A phenylalanine, the next-to-last residue of the chain, was the only large aromatic side chain in a site made mostly of strands and a few loop residues. It belonged to the target, a bacterial HMA domain-containing protein (the sequence may be just one domain of it), and the binder was a nanobody.

Target sequence: MTKVVLSVPAIDCEHCEHAVTTALHPLAGVQSVKVDIEAKLVHLEFDEGQLSLAKVKSVLAEEDYPVESVATFR

Starting nanobody: EVQLVESGGGLVQAGGSLRLFCAASGFTLSDYGAAWLRQAPGKRREWVALITDDGNTMYADSVKDRFTISRDNAKNTVSLQMNSLKPEDTAIYFCARFADITFDLWGQGTQVTVSS

Backbone model:
Amino acid sequence: MTKVVLSVPAIDCEHCEHAVTTALHPLAGVQSVKVDIEAKLVHLEFDEGQLSLAKVKSVLAEEDYPVESVATFR
Amino acid sequence: EVQLVESGGGLVQAGGSLRLFCAASGFTLSDYGAAWLRQAPGKRREWVALITDDGNTMYADSVKDRFTISRDNAKNTVSLQMNSLKPEDTAIYFCARFADITFDLWGQGTQVTVSS
């Protein structure tokens, strides 16, 4: 399992949170998605064997929530 | 007692530099992520910089290339070097511990005021 935090500056409300979680939760390999609206951060835990970070970024960009930066946690 | 304490805030002229410090007590800061957030008057608190437990760093676009987050494991502190300060950087700056996808521990905040 891979844990990442994504900075997503377009997040500013609960509607944005819902849009992001709805886009990511159905992707194969996603274990958890949490959005911190105030910080504009998305925490994602996923299986890199099923889902690539590039695909995650692509999905969010298509929804008008482009990822600014990525940080990986242990 | 588990806590974070910020220091180093103050008044500085535009174009100047300031270094903030965040001291952790009651836990080992390097076992977690840590972040700086800020809140300007009348605005929502926003993330500024984050350092992971592995030492990876991430910055908001508004401060990229001007601010540097770093961690001193020997002193159990996180710091924020702020260069090329602008009036829009004026805010209360908070240190926070990042664990399990949340900011679960916060300092009291330190005021940074940038005059033009």

Every structure and binding effect described here was computed, and none was measured. Residues are numbered sequentially along each chain, without an antibody numbering scheme. The starting nanobody, which could not be placed on the target with confidence, was the first running best.

## Round 1: D53E and D54Y

With the replacements D53E and D54Y in CDR2, the nanobody was expected to be about as strong a binder as the start. E53 rested against the target's F73 and hydrogen-bonded to the backbone of its R74, while Y54 lay against R74 and hydrogen-bonded to it. These plausible contacts brought no clear benefit, and neither replacement was kept.

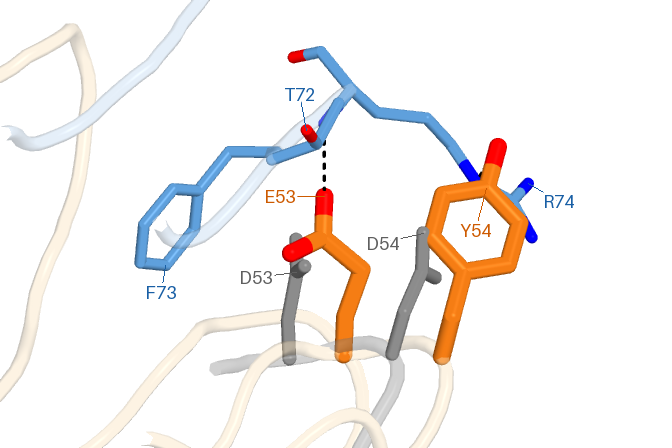
D53E and D54Y near the target's T72, F73 and R74, with old side chains in gray, new ones in orange and target residues in blue. The close-ups each come from a single predicted structure, whose polar contacts are dashed; only those that persist from model to model count as bonds in the text.

## Round 2: L50I, N56L and F98T

Combining L50I and N56L in CDR2 with F98T in CDR3 was expected to give a weaker binder than the start. Neither design had a reliable position on the target, so contacts could not explain the loss or single out a replacement. The start remained the running best.

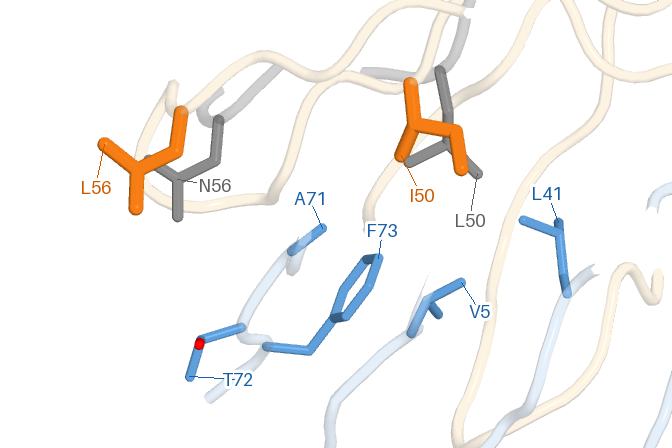
L50I and N56L with the target's V5, L41, A71, T72 and F73.

## Round 3: D54A

The single CDR2 replacement D54A was expected to make a stronger binder. The nanobody now took up a defined position, with A54 just grazing the target's T72, F73 and R74.

Such light contact suggested that the gain came from shedding the aspartate, whose charged group is costly to shield from water, without adding bulk. Tyrosine here had brought no gain in round 1, although it came with a second replacement. D54A was carried forward.

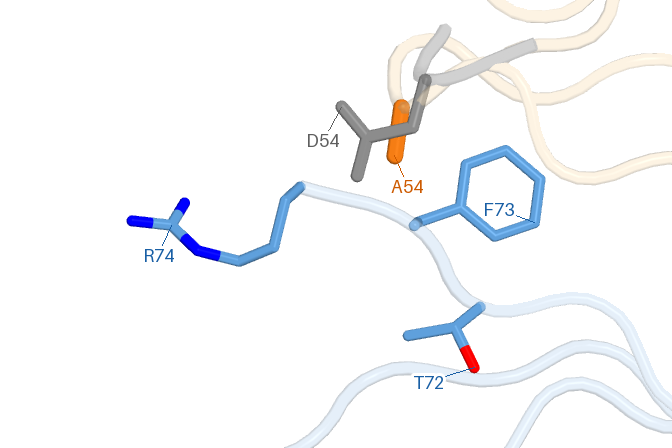
D54A beside the target's T72, F73 and R74.

## Round 4: G33S, L50F and I101D

This round made one replacement in each CDR, G33S, L50F and I101D, and the result was expected to be a far weaker binder. In the running best, G33 brushed the target's F73, L50 sat against its V5, and I101 lay on its K34 and H43. The variant could no longer be placed reliably.

Extra bulk at 33 or 50 may have crowded the interface, and a charge at 101 may have spoiled nonpolar packing. The round could not separate these effects, and all three were dropped.

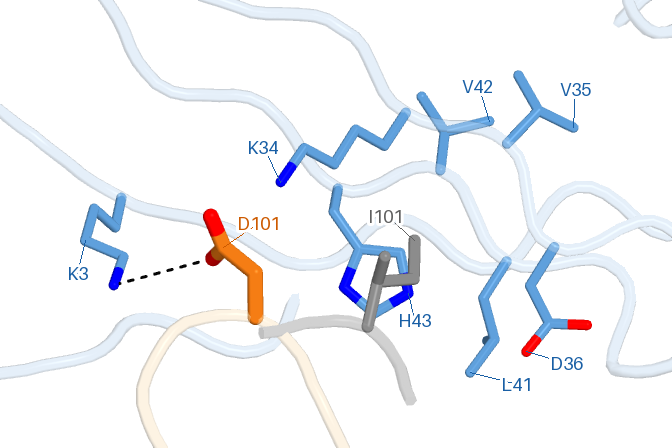
I101D among target residues including K34, D36, L41 and H43.

## Round 5: D100G

D100G, in CDR3, was expected to leave the binder neither stronger nor weaker. D100 had only skimmed the target's K3 and K34, and glycine made no lasting contact. The aspartate apparently contributed little, a reminder that an acid near lysines does not always form a useful pair. The running best kept D100.

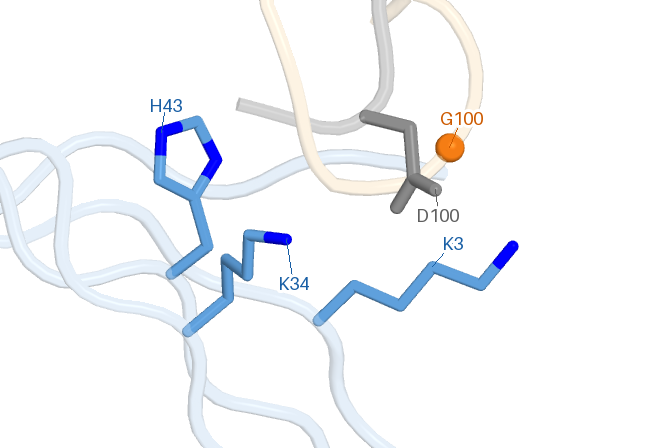
D100G near the target's K3, K34 and H43.

## Round 6: F98I

After F98I in CDR3, the design was expected to be a stronger binder. Both side chains pressed against the target's F73, so the contact partner alone did not explain the gain. A smaller aliphatic group may have fitted beside that ring more comfortably than a second ring did, while keeping the patch hydrophobic. F98I joined D54A in the running best.

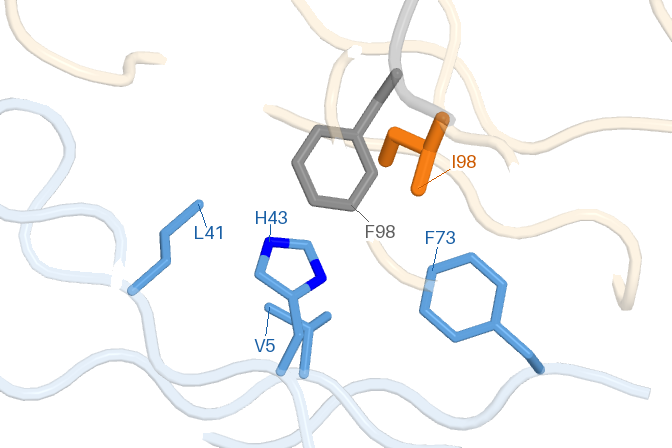
F98I with the target's V5, L41, H43 and F73.

## Round 7: D100E and I101P

The neighboring CDR3 replacements D100E and I101P together gave what was expected to be a stronger binder. Where D100 had hardly reached the target's K34, E100 hydrogen-bonded to the target's H43 and lay against H43 and F73. P101 kept the isoleucine's packing with K34 and H43 but lacked its backbone hydrogen bond to H43. Elsewhere, the binder's R45 came to rest on the target's E38.

Glutamate's extra methylene probably supplied useful reach, and proline may have stiffened the loop. Neither could be credited alone, and both were carried forward.

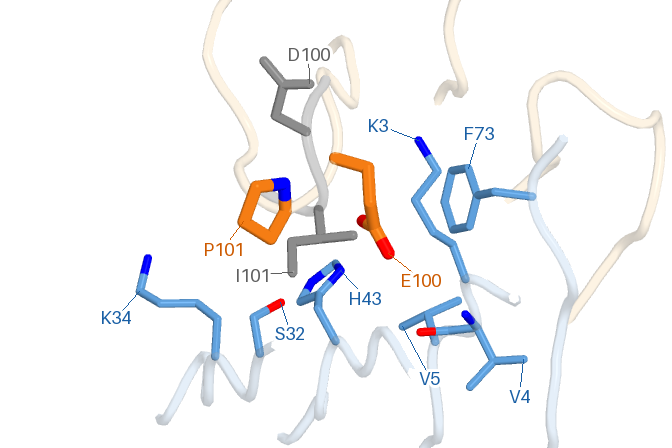
D100E and I101P with target residues including K3, K34, H43 and F73.

## Round 8: L50V

A weaker binder was expected from L50V in CDR2. Leucine had packed against the target's V5, whereas the shorter valine only grazed V5 and A71. The binder's N56 also lost its packing with the target's A71 and T72, and E100 lost its hydrogen bond to H43 and came near the like charge of the target's E45.

A new contact between the binder's T102 and H43 did not compensate. Shortening one side chain seemed to have shifted the wider interface, and L50 stayed.

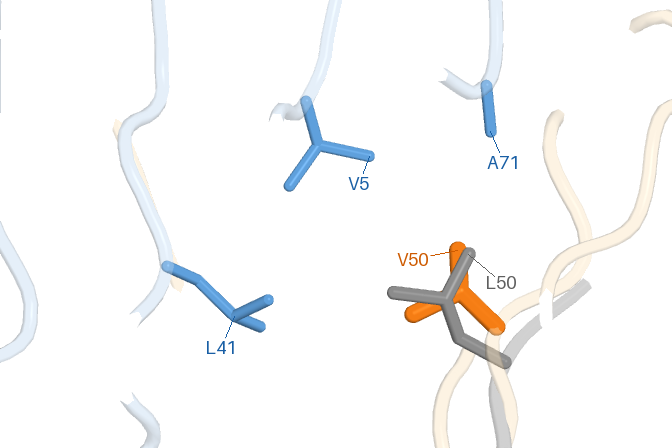
L50V facing the target's V5, L41 and A71.

## Round 9: T102L and F103L

With T102L and F103L in CDR3, the nanobody was expected to be a weaker binder than the running best. T102 had lightly touched the target's K34, and L102 found no steady partner. F103 had leaned on the target's L41, while L103 merely brushed its D36.

Losing the hydrophobic contact with L41 was a likely cause, though it was not tested alone. The binder's P101 gained a backbone hydrogen bond to the target's H43, but the pair was set aside.

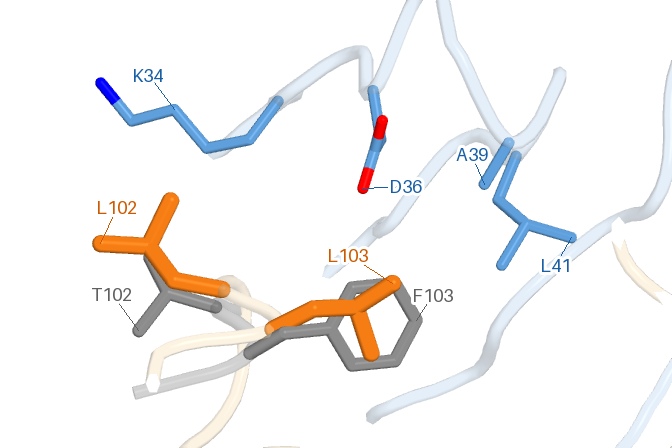
T102L and F103L near the target's K34, D36, A39 and L41.

## Round 10: L50F

On its own, L50F was expected to produce a far weaker binder. Leucine's contact with the target's V5 gave way to a complex with no dependable arrangement. The rigid ring was probably too large for the space, which could also account for much of the loss in round 4. The running best was unchanged.

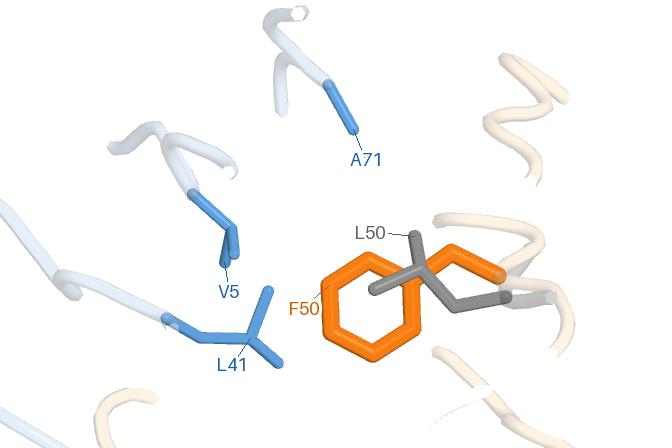
L50F with the target's V5, L41 and A71.

## Round 11: A54R and Y59Q

The CDR2 pair A54R and Y59Q was expected to make a much weaker binder. R54 lay against the target's T72, F73 and R74, which alanine had only grazed. Q59 lost the tyrosine's light touch on the target's E68 and S69, and the binder's N56 no longer packed against T72.

More contact at 54 thus did not ensure a better design. A long, positive side chain beside the target's R74 may have been unfavorable, or the tyrosine may have mattered more than its contacts implied. Neither replacement was kept.

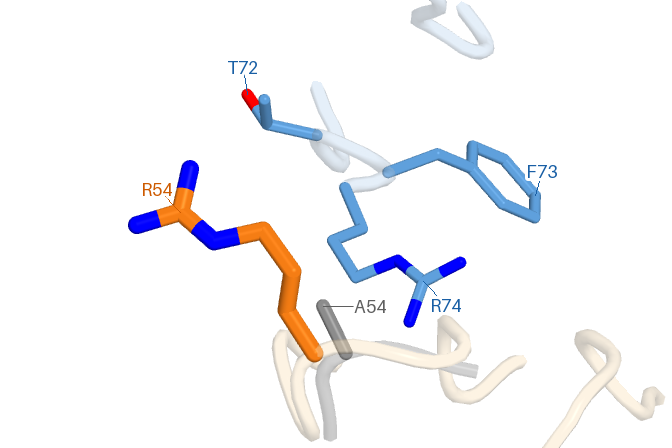
A54R beside the target's T72, F73 and R74.

## Round 12: L50A

The L50A variant was expected to be a far weaker binder. Alanine lost leucine's contact with the target's V5, and the binder's M58 came away from the target's S7, although its D61 gained a backbone hydrogen bond to the target's E68.

Position 50 appeared to need a particular size and shape. Valine was plainly worse, the smaller alanine and larger phenylalanine were far worse, and isoleucine had appeared only in a losing combination. Leucine was retained.

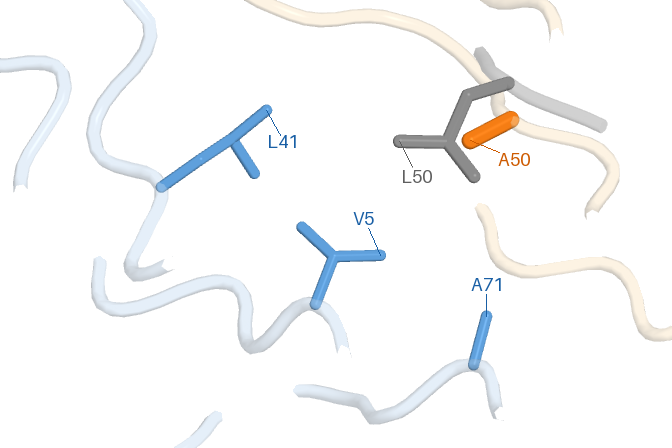
L50A opposite the target's V5, L41 and A71.

## Round 13: T52I, T57D and P101S

T52I and T57D in CDR2 came with P101S in CDR3, and a much weaker binder was expected. T52 had nestled against the target's A71, T72 and F73 and hydrogen-bonded to the T72 backbone. T57 had skimmed A71, and P101 had rested on the target's K34 and H43. The variant had no trustworthy placement.

Isoleucine lacks threonine's hydroxyl, so losing that hydrogen bond was a reasonable suspect, as were the new charge at 57 and a looser CDR3. All three replacements were discarded.

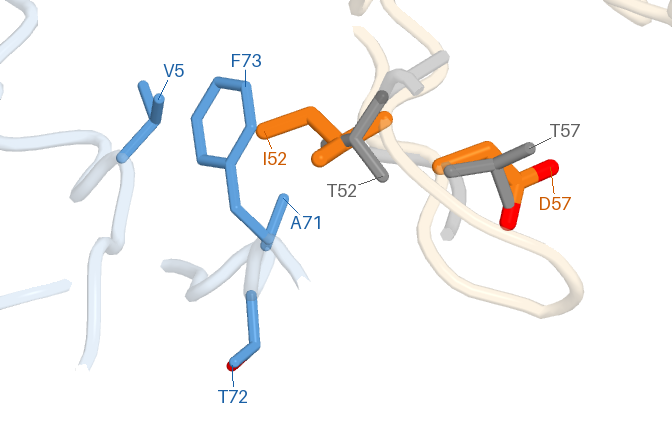
T52I and T57D with the target's V5, A71, T72 and F73.

## Round 14: A34M, G55D and N56S

A design carrying A34M in CDR1 with G55D and N56S in CDR2 was expected to be a stronger binder. Binder positions 34 and 55 had no steady target contact before or after. S56 did what asparagine had done, lying against the target's A71 and T72 and hydrogen-bonding to the T72 backbone.

The differences lay elsewhere. The binder's E100 traded its hydrogen bond to H43 for a salt bridge with the target's K3, M58 reached the target's L6, and D61 gained a backbone hydrogen bond to the target's E68. The binder's R45 and D53 stopped packing against E38 and F73, respectively. The replacements may have acted indirectly by adjusting how the nanobody sat, and all three were carried forward.

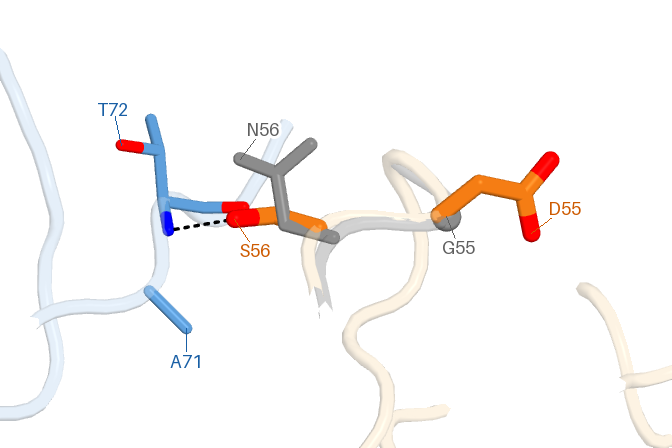
G55D and N56S near the target's A71 and T72.

## Round 15: I98L

I98L in CDR3 was expected to yield a binder of about the same strength. Leucine kept the contact with the target's F73 and added its H43, and the binder's F103 settled onto the target's L41. In exchange, the binder's R45 lost a salt bridge with the target's E38, and its W47 and M58 left the target's A39 and L6. Gains and losses seemed to cancel, so the running best kept I98.

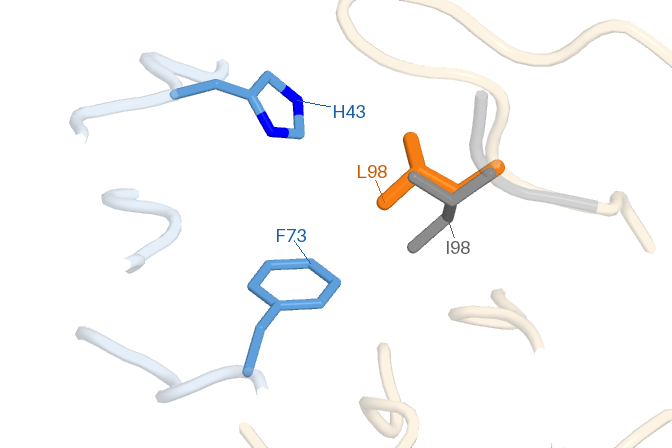
I98L with the target's H43 and F73.

## Round 16: L29S, G33A and I98L

When I98L was combined with L29S and G33A in CDR1, the nanobody was expected to be a stronger binder. A33 packed against the target's F73, which glycine had scarcely reached, while position 29 still made no steady contact. L98 again met the target's H43 and F73, and F103 met its L41. The binder's L50 lost its packing with the target's V5, and M58 with the target's L6 and S7.

Since I98L alone had changed little, the gain probably depended on the CDR1 replacements. Alanine's methyl group against F73 was the most direct explanation, but an effect of L29S or of the combination remained possible. All three were kept.

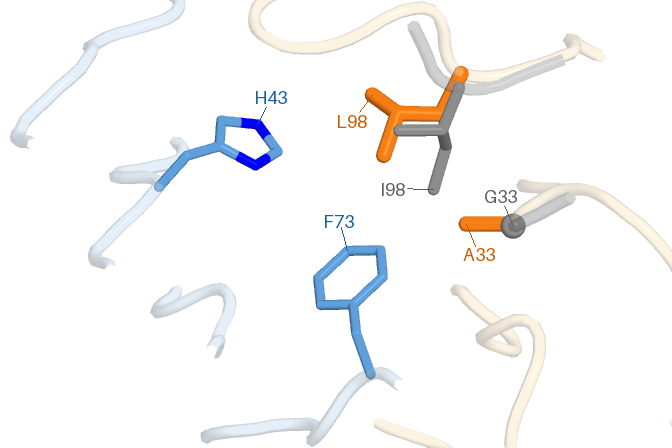
G33A and I98L beside the target's H43 and F73.

## The resulting design

The design from round 16 was the best overall and was expected to be a far stronger binder than the start, with a confidently predicted interface. It carried L29S, G33A, A34M, D54A, G55D, N56S, F98L, D100E and I101P.

Final nanobody: EVQLVESGGGLVQAGGSLRLFCAASGFTSSDYAMAWLRQAPGKRREWVALITDADSTMYADSVKDRFTISRDNAKNTVSLQMNSLKPEDTAIYFCARLAEPTFDLWGQGTQVTVSS

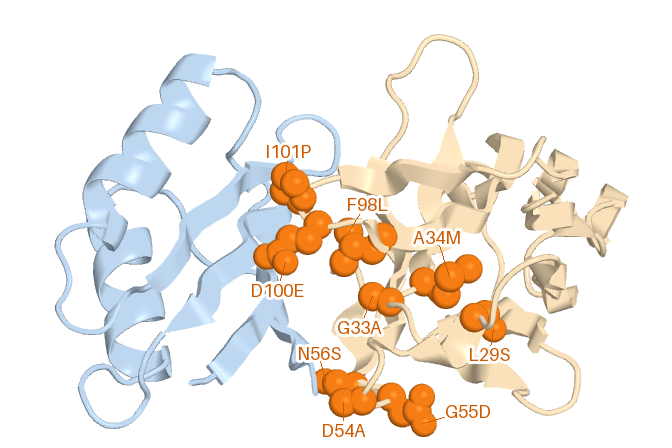
The whole final complex, with the target in pale blue, the binder in pale orange and side chains that differ from the start as orange spheres.

The predictions favored surrounding the target's F73 with small or aliphatic side chains: alanine at binder positions 33 and 54, and leucine or isoleucine at 98. Alongside these, polar CDR2 residues held the target's backbone, with T52 and S56 bonding to T72 and D53 to R74.

Across the strands, the binder's M58 covered the target's V5 and S69 to A71, while Y59 and D61 made backbone hydrogen bonds to the target's S69 and E68. The binder's aromatic W47 and F103 met the target's L41. In CDR3, the favored pair was a glutamate at 100, long enough to reach the target's K3 and H43, and a proline at 101 against its K34.

The clearest thing to avoid was a smaller or aromatic residue in place of the binder's L50, even though its contact with V5 did not persist in the final model. On the less certain evidence of combined replacements, the predictions also disfavored arginine at 54, aspartate or serine at 101, and giving up T52, Y59 or F103.